This site asks a binder to handle opposite charges and a greasy surface all at once. The target, a SEFIR domain-containing protein from Actinophytocola (possibly just one domain of it), presents a helix with arginines and glutamates side by side, near exposed leucine and phenylalanine. A charge that suits one residue can easily repel its neighbor.

Target sequence: MRVFVSYARRSGRHLRQVREFCEFLLTLHIDIRFDEFAGLERRDWSLWSIREVLAADFVLVIASTAYRARAEEVLPAGSGDGVPGEAAFLRDRLAYDRATWQRKILPVVLPGGRVDEIPLFLTPYSSTRYEVTAFTPDGAALLLAALGLVTGST

The starting binder, 90 residues long: SKKEFKKELKKFIKVLKEVRKELGGEVDKEIKEALKEVRKFKGSEKYIKYTTRRIKDTLKDEELDEEEKKEEVKKALNFLIKIVKLLRAQ

Computed backbone of the complex, before any changes:
Amino acid sequence: MRVFVSYARRSGRHLRQVREFCEFLLTLHIDIRFDEFAGLERRDWSLWSIREVLAADFVLVIASTAYRARAEEVLPAGSGDGVPGEAAFLRDRLAYDRATWQRKILPVVLPGGRVDEIPLFLTPYSSTRYEVTAFTPDGAALLLAALGLVTGST
Amino acid sequence: SKKEFKKELKKFIKVLKEVRKELGGEVDKEIKEALKEVRKFKGSEKYIKYTTRRIKDTLKDEELDEEEKKEEVKKALNFLIKIVKLLRAQ
Repeated sequence: MRVFVSYARRSGRHLRQVREFCEFLLTLHIDIRFDEFAGLERRDWSLWSIREVLAADFVLVIASTAYRARAEEVLPAGSGDGVPGEAAFLRDRLAYDRATWQRKILPVVLPGGRVDEIPLFLTPYSSTRYEVTAFTPDGAALLLAALGLVTGST
Repeated sequence: SKKEFKKELKKFIKVLKEVRKELGGEVDKEIKEALKEVRKFKGSEKYIKYTTRRIKDTLKDEELDEEEKKEEVKKALNFLIKIVKLLRAQ
């Protein structure tokens, strides 16, 4: 099972938390697609991330203030750039094929995170939010069950 | 490959020497265990490369104090130990 992790790379503390989360999932034999494991240069990320999102069985969207702000910044006013990043792509896929992508995209709230950091385009699916309280099988039990995993909870 | 494993192991050892130089011997236990485990399993080069990069970035991170750097290096080495053991058991 292949799982892609979509997150906003804004703060060192958040990056370290996402890294620990991905390392935890990797130790459960989940094929985690995390950019740091891939060792990519920054300029290669957009093509790589699109390919990984399309090939993944699940896409984890890591809720954060930065991620939500980026997802809501799909307004080109003042930017001059095209639509950035994975959030815009995921929103486009949900608009195009809701049934497929609604099941594939899992909003994740890490320890210390807030449910209101989930991007607005995902909030109509609040019943699919996955709160992780610790990087243990028990602390991630809801997420692991959604991934179809049987874990050795103690 | 064997050639890629040796390349990444050399880089890893170089970074570990820098850890001892900058942070002292507090991480030596984890260093010894990590080296022991990676030498047993040539298929670990991907995670050796990952861990080398993570430690290099930690040492250069000006937002972390010395104690925080020690803790992050320990976490990186403990992850490497765990994943190498896991992959070898498969």

All structures and binding outcomes here are computational predictions, plausible guesses rather than measured results. The binder docks mainly through its third and fourth helices and the loop between them. Each mutant is built on, and compared with, the incumbent, meaning the best design so far. Swaps always refer to the binder.

## Positions 54 and 79

Arginine 54 to aspartate, with phenylalanine 79 to histidine, is strongly disfavored by the calculation. Arg54, on helix 3, had formed a salt bridge with the target's Glu23, while Phe79, on helix 4, lay against Glu23 and Leu26. The mutant has no reliable docked position. Acid facing acid and a more polar ring beside leucine are both plausible causes.

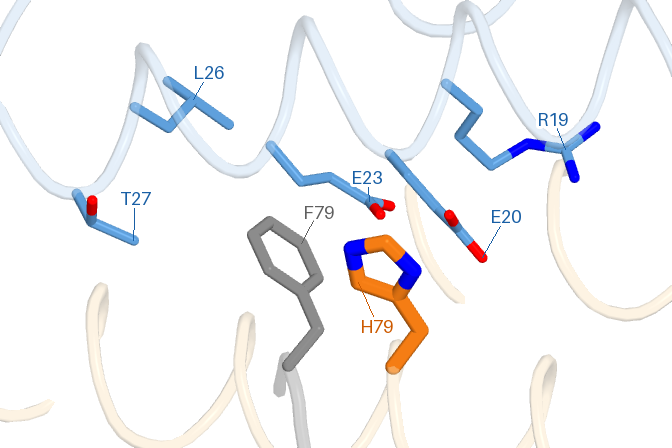
Phenylalanine 79 to histidine near target Glu23, Leu26 and Thr27, with the old side chain gray, the new one orange and target residues blue. In every panel, a dashed line is a polar contact in that particular model; some don't hold up in repeat predictions, and the text doesn't count them.

## Positions 46 and 61

Changing lysine 46 to arginine and aspartate 61 to methionine is expected to give a much weaker binder. Either side chain at 46 only grazes the target's Phe37. In the loop, Asp61 had paired with target Arg16, which neutral methionine hardly reaches, so the missing charge is the likelier culprit.

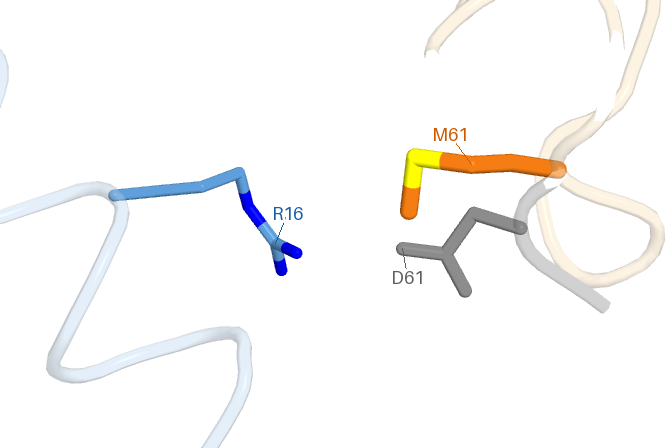
Aspartate 61 to methionine beside target Arg16.

## Positions 11, 49 and 86

For lysine 11 to glutamate, lysine 49 to arginine and leucine 86 to isoleucine, the predicted effect is positive, and all three enter the incumbent. Positions 11 and 49 have no lasting hold on the target before or after. Ile86, on helix 4, rests on the target's Thr27 and His29 just as leucine did. The contacts leave the gain unexplained, and no single swap can claim it.

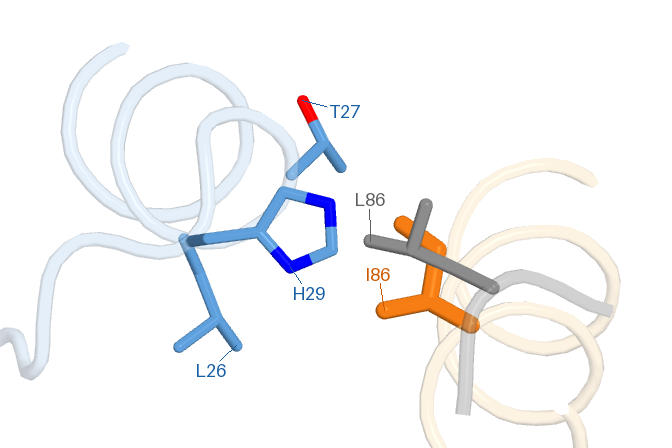
Leucine 86 to isoleucine near target Leu26, Thr27 and His29.

## Positions 50 and 75

Tyrosine 50 to leucine plus lysine 75 to arginine has a large negative predicted effect. Tyr50, on helix 3, had hydrogen-bonded to the target's Glu23 and pressed against Glu36 and Phe37. Lys75 had bridged to target Glu20. The model cannot place this mutant with confidence. Arginine keeps the charge, whereas leucine loses both ring and hydroxyl, so suspicion falls mainly on position 50.

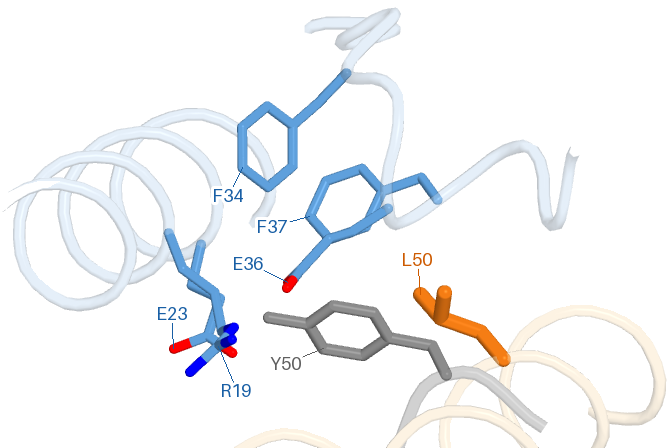
Tyrosine 50 to leucine among target Glu23, Phe34, Glu36 and Phe37.

## Positions 47, 50 and 90

The calculation heavily disfavors tyrosine 47 to aspartate, tyrosine 50 to glutamine and glutamine 90 to alanine together. Tyr47 had covered the target's Leu26 and Phe37, next to Tyr50, while the terminal Gln90 merely brushed His29. No dependable complex emerges, probably because polar side chains make poor substitutes for rings on this hydrophobic patch.

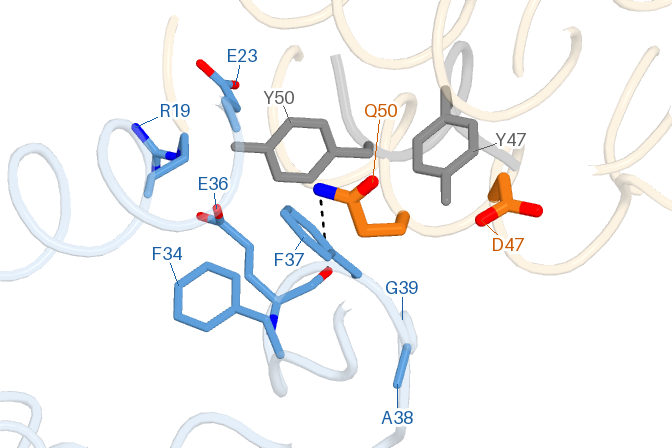
Tyrosine 50 to glutamine and tyrosine 47 to aspartate, with target Glu23, Glu36 and Phe37.

## Positions 61 and 90

Aspartate 61 to glutamate with glutamine 90 to threonine leaves predicted binding about unchanged, and the incumbent stays. Thr90 skims the target's His29 as glutamine did. Glu61 gives up the salt bridge and makes only slight contact with target Arg16, which suggests that a nearby negative charge may be enough without exact pairing.

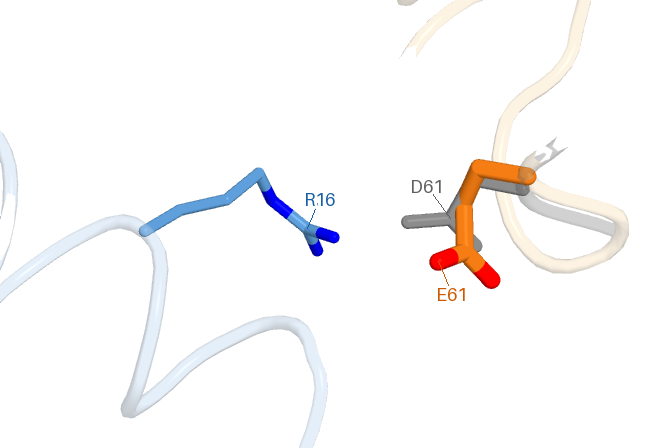
Aspartate 61 to glutamate beside target Arg16.

## Positions 47 and 61

With tyrosine 47 to arginine and aspartate 61 to tyrosine, the mutant is expected to be a weaker binder. Arg47 largely lets go of the target's Leu26 and Phe37, and Tyr61 leans on Arg16 without supplying a countercharge. The binder's Lys46 and Phe79 also lose their packing on Phe37, and its Glu72 comes off Arg16. Either swap could be loosening the interface.

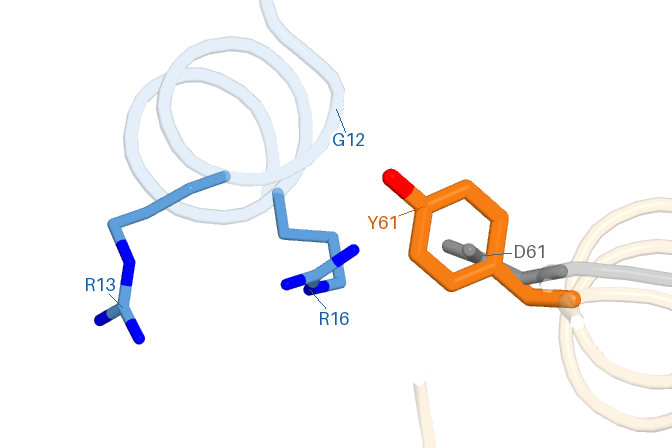
Aspartate 61 to tyrosine near target Gly12, Arg13 and Arg16.

## Positions 57 and 63

The predicted effect of aspartate 57 to arginine and glutamate 63 to threonine is negative. Asp57, on helix 3, had a salt bridge to the target's Arg19, and the swap puts like charges together. In the loop, Thr63 loses glutamate's light contact with target Gly12, Arg13 and Arg16. Both changes presumably make a poorer match for the site's positive end.

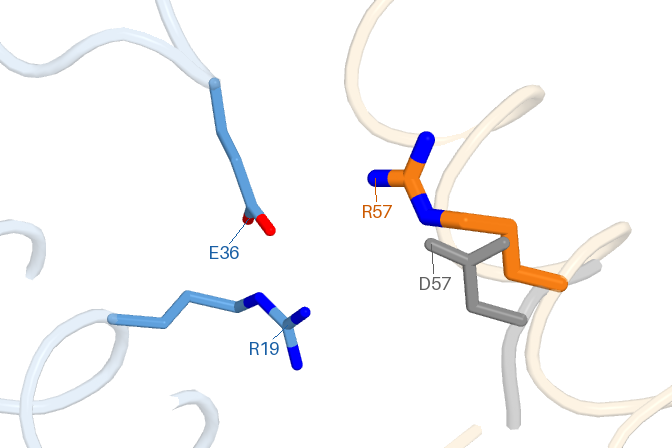
Aspartate 57 to arginine near target Arg19 and Glu36.

## Positions 61 and 82

Aspartate 61 to asparagine, paired with lysine 82 to threonine, is expected to bind far more weakly. Asp61 had been bridging to the target's Arg16 and Lys82 lying across Thr27, and the mutant's docking is uncertain. Asparagine keeps aspartate's size but drops its charge, again pointing to the acid, though a short, β-branched threonine in helix 4 could also hurt.

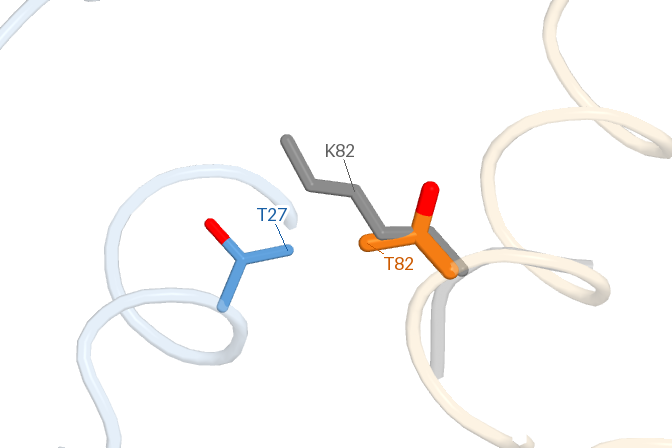
Lysine 82 to threonine beside target Thr27.

## Positions 53, 63 and 90

Arginine 53 to alanine, glutamate 63 to phenylalanine and glutamine 90 to asparagine are together sharply disfavored by the calculation. Arg53's faint contacts with the target's Glu36, Gly39 and Leu40 disappear, as do Glu63's around Arg16, while Asn90 still brushes His29. The binder's Phe79 also slips off Phe37. Removing the loop acid may contribute, but these modest changes do not fully explain so large a drop.

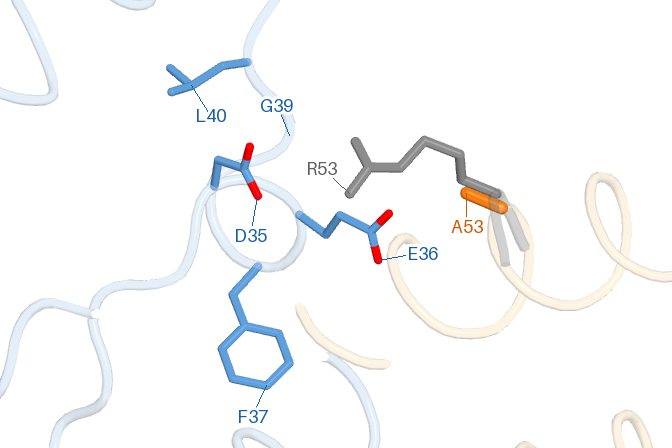
Arginine 53 to alanine near target Glu36, Gly39 and Leu40.

## Positions 54, 64 and 72

Combining arginine 54 to alanine, leucine 64 to methionine and glutamate 72 to arginine gives a strongly negative predicted effect. Arg54 had paired with the target's Glu23. Leu64 and Glu72 had both rested on Arg16, with Glu72 also close to the like charge of Glu20. No trustworthy arrangement is found. Arg72 might suit Glu20 yet repel Arg16, but the three swaps cannot be separated.

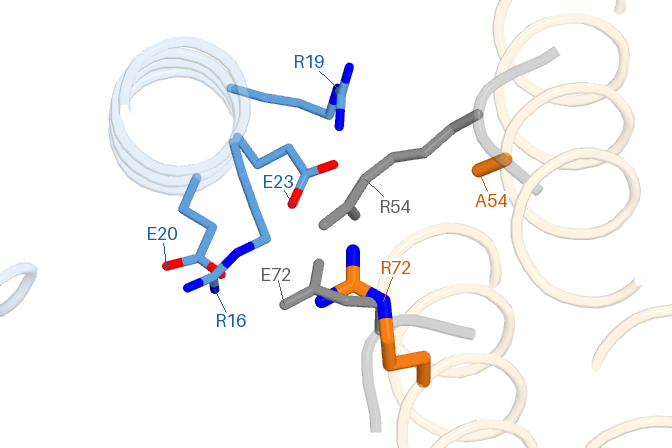
Glutamate 72 to arginine and arginine 54 to alanine, facing target Arg16, Arg19, Glu20 and Glu23.

## Positions 54 and 79 again

A much weaker binder is expected from arginine 54 to glutamine with phenylalanine 79 to leucine. In the incumbent, Arg54 bridges to the target's Glu23 and Phe79 spans Glu23, Leu26, Thr27 and Phe37. The mutant fails to settle convincingly on the target. Leucine is hydrophobic but may lack the ring's breadth, and the change at 54 could add to the cost.

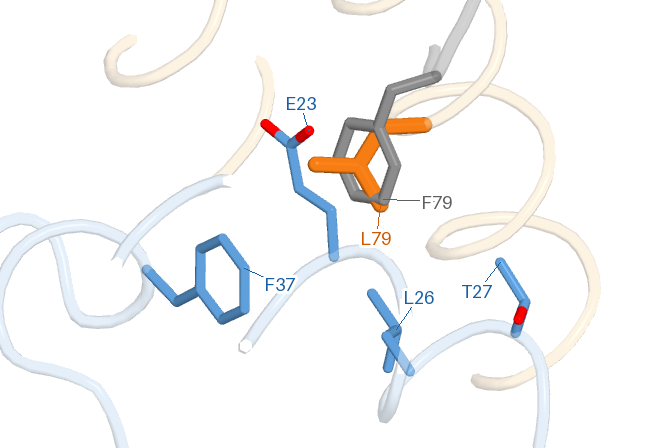
Phenylalanine 79 to leucine among target Glu23, Leu26, Thr27 and Phe37.

## Positions 53 and 54

Arginine 53 to asparagine with arginine 54 to asparagine is favored by the calculation and becomes the incumbent. Asn53 has no persistent target contact. Asn54 gives up the bridge to Glu23 and only grazes the target's Arg16, Arg19 and Glu23. The binder's Lys46 and Glu72 also stop packing on Phe37 and Arg16, respectively.

With contacts being lost, the gain may be electrostatic, since Arg54 had sat close to target Arg19. Its salt bridge is evidently dispensable here, so the earlier setbacks involving position 54 may owe much to the accompanying swaps.

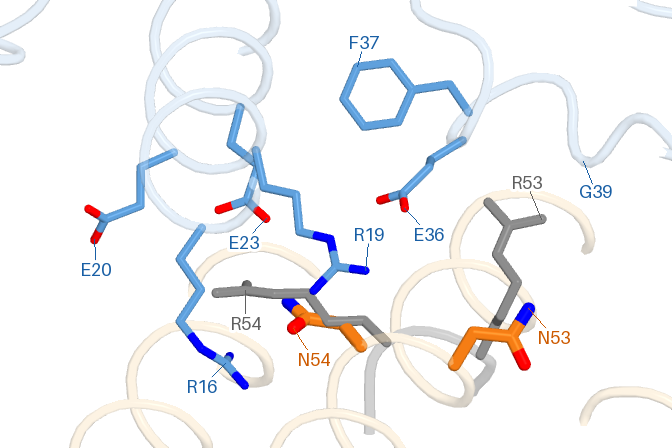
Arginine 54 to asparagine and arginine 53 to asparagine, near target Arg19, Glu23 and Glu36.

## Positions 50 and 79

For tyrosine 50 to phenylalanine and phenylalanine 79 to methionine, the predicted effect is steeply negative. Tyr50 had touched the target's Arg19, Glu36 and Phe37 and hydrogen-bonded to Glu23, while Phe79 covered the patch around Leu26. The model finds no convincing placement. Both replacements are conservative, suggesting that the hydroxyl at 50, the ring at 79, or both are hard to spare.

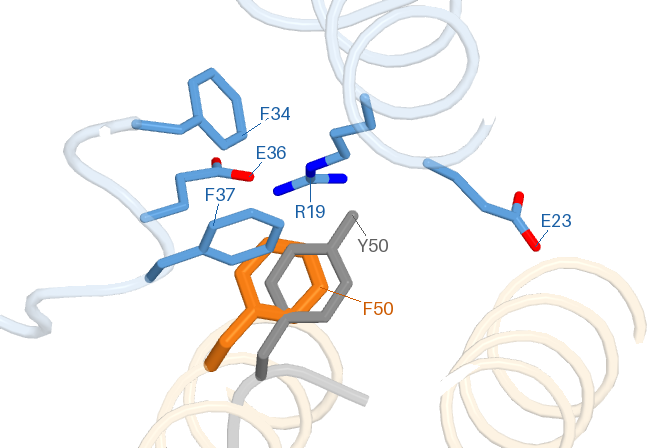
Tyrosine 50 to phenylalanine near target Arg19, Glu23, Glu36 and Phe37.

## Positions 54 and 72

Asparagine 54 to arginine with glutamate 72 to glutamine is expected to make a stronger binder, and both swaps are kept. Arg54 regains its salt bridge to the target's Glu23. Gln72 replaces an acid-acid encounter with a hydrogen bond to target Glu20, which an amide can readily donate. The binder's Tyr50 trades packing on Arg19 for Phe34, and Leu64 settles against Arg16. Both swaps make chemical sense, but their shares are unknown.

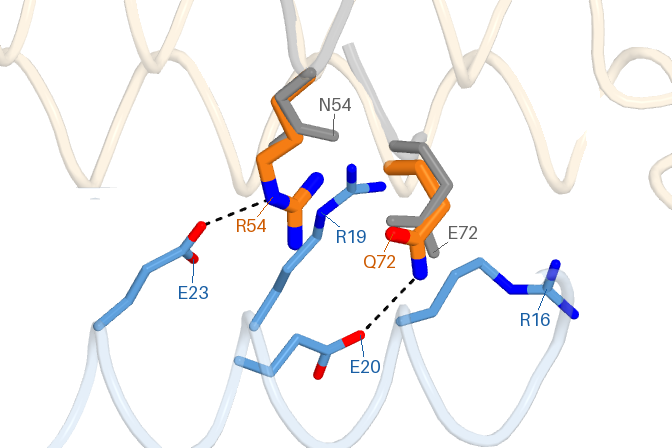
Asparagine 54 to arginine and glutamate 72 to glutamine, facing target Arg16, Arg19, Glu20 and Glu23.

## What this target wants

That last mutant is the best overall, with a confidently modelled interface and far stronger predicted binding than the start. It carries Glu11, Arg49, Asn53, Gln72 and Ile86, with arginine back at 54.

Final sequence: SKKEFKKELKEFIKVLKEVRKELGGEVDKEIKEALKEVRKFKGSEKYIRYTTNRIKDTLKDEELDEEEKKEQVKKALNFLIKIVKILRAQ

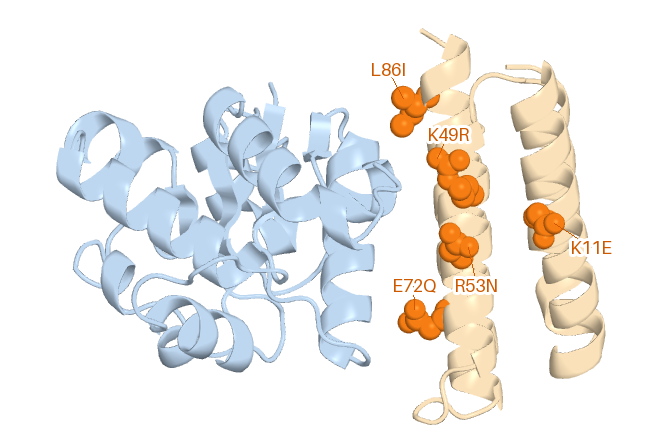
The final complex, with the target pale blue, the binder pale orange and side chains that differ from the start as orange spheres.

The predictions favor an aromatic center: binder Tyr47 and Phe79 over the target's Leu26 and Phe37, and Tyr50 against Phe34, Glu36 and Phe37, with its hydroxyl on Glu23. Binder Lys82, Ile83 and Ile86 extend the packing along target Leu26, Thr27 and His29.

Around that center, they favor matching charges locally. The target's Arg16 takes acids at binder positions 61 and 63, plus packing from Leu64, and its Arg19 takes Asp57. Target Glu20 pairs with Lys75 and a neutral amide at 72. Target Glu23 pairs with Arg54, although asparagine also served there.

Since every mutant combined swaps, these remain inferences, but the predictions argue against replacing the central aromatics, removing the loop acids, or putting a positive charge at 57 opposite the target's Arg19.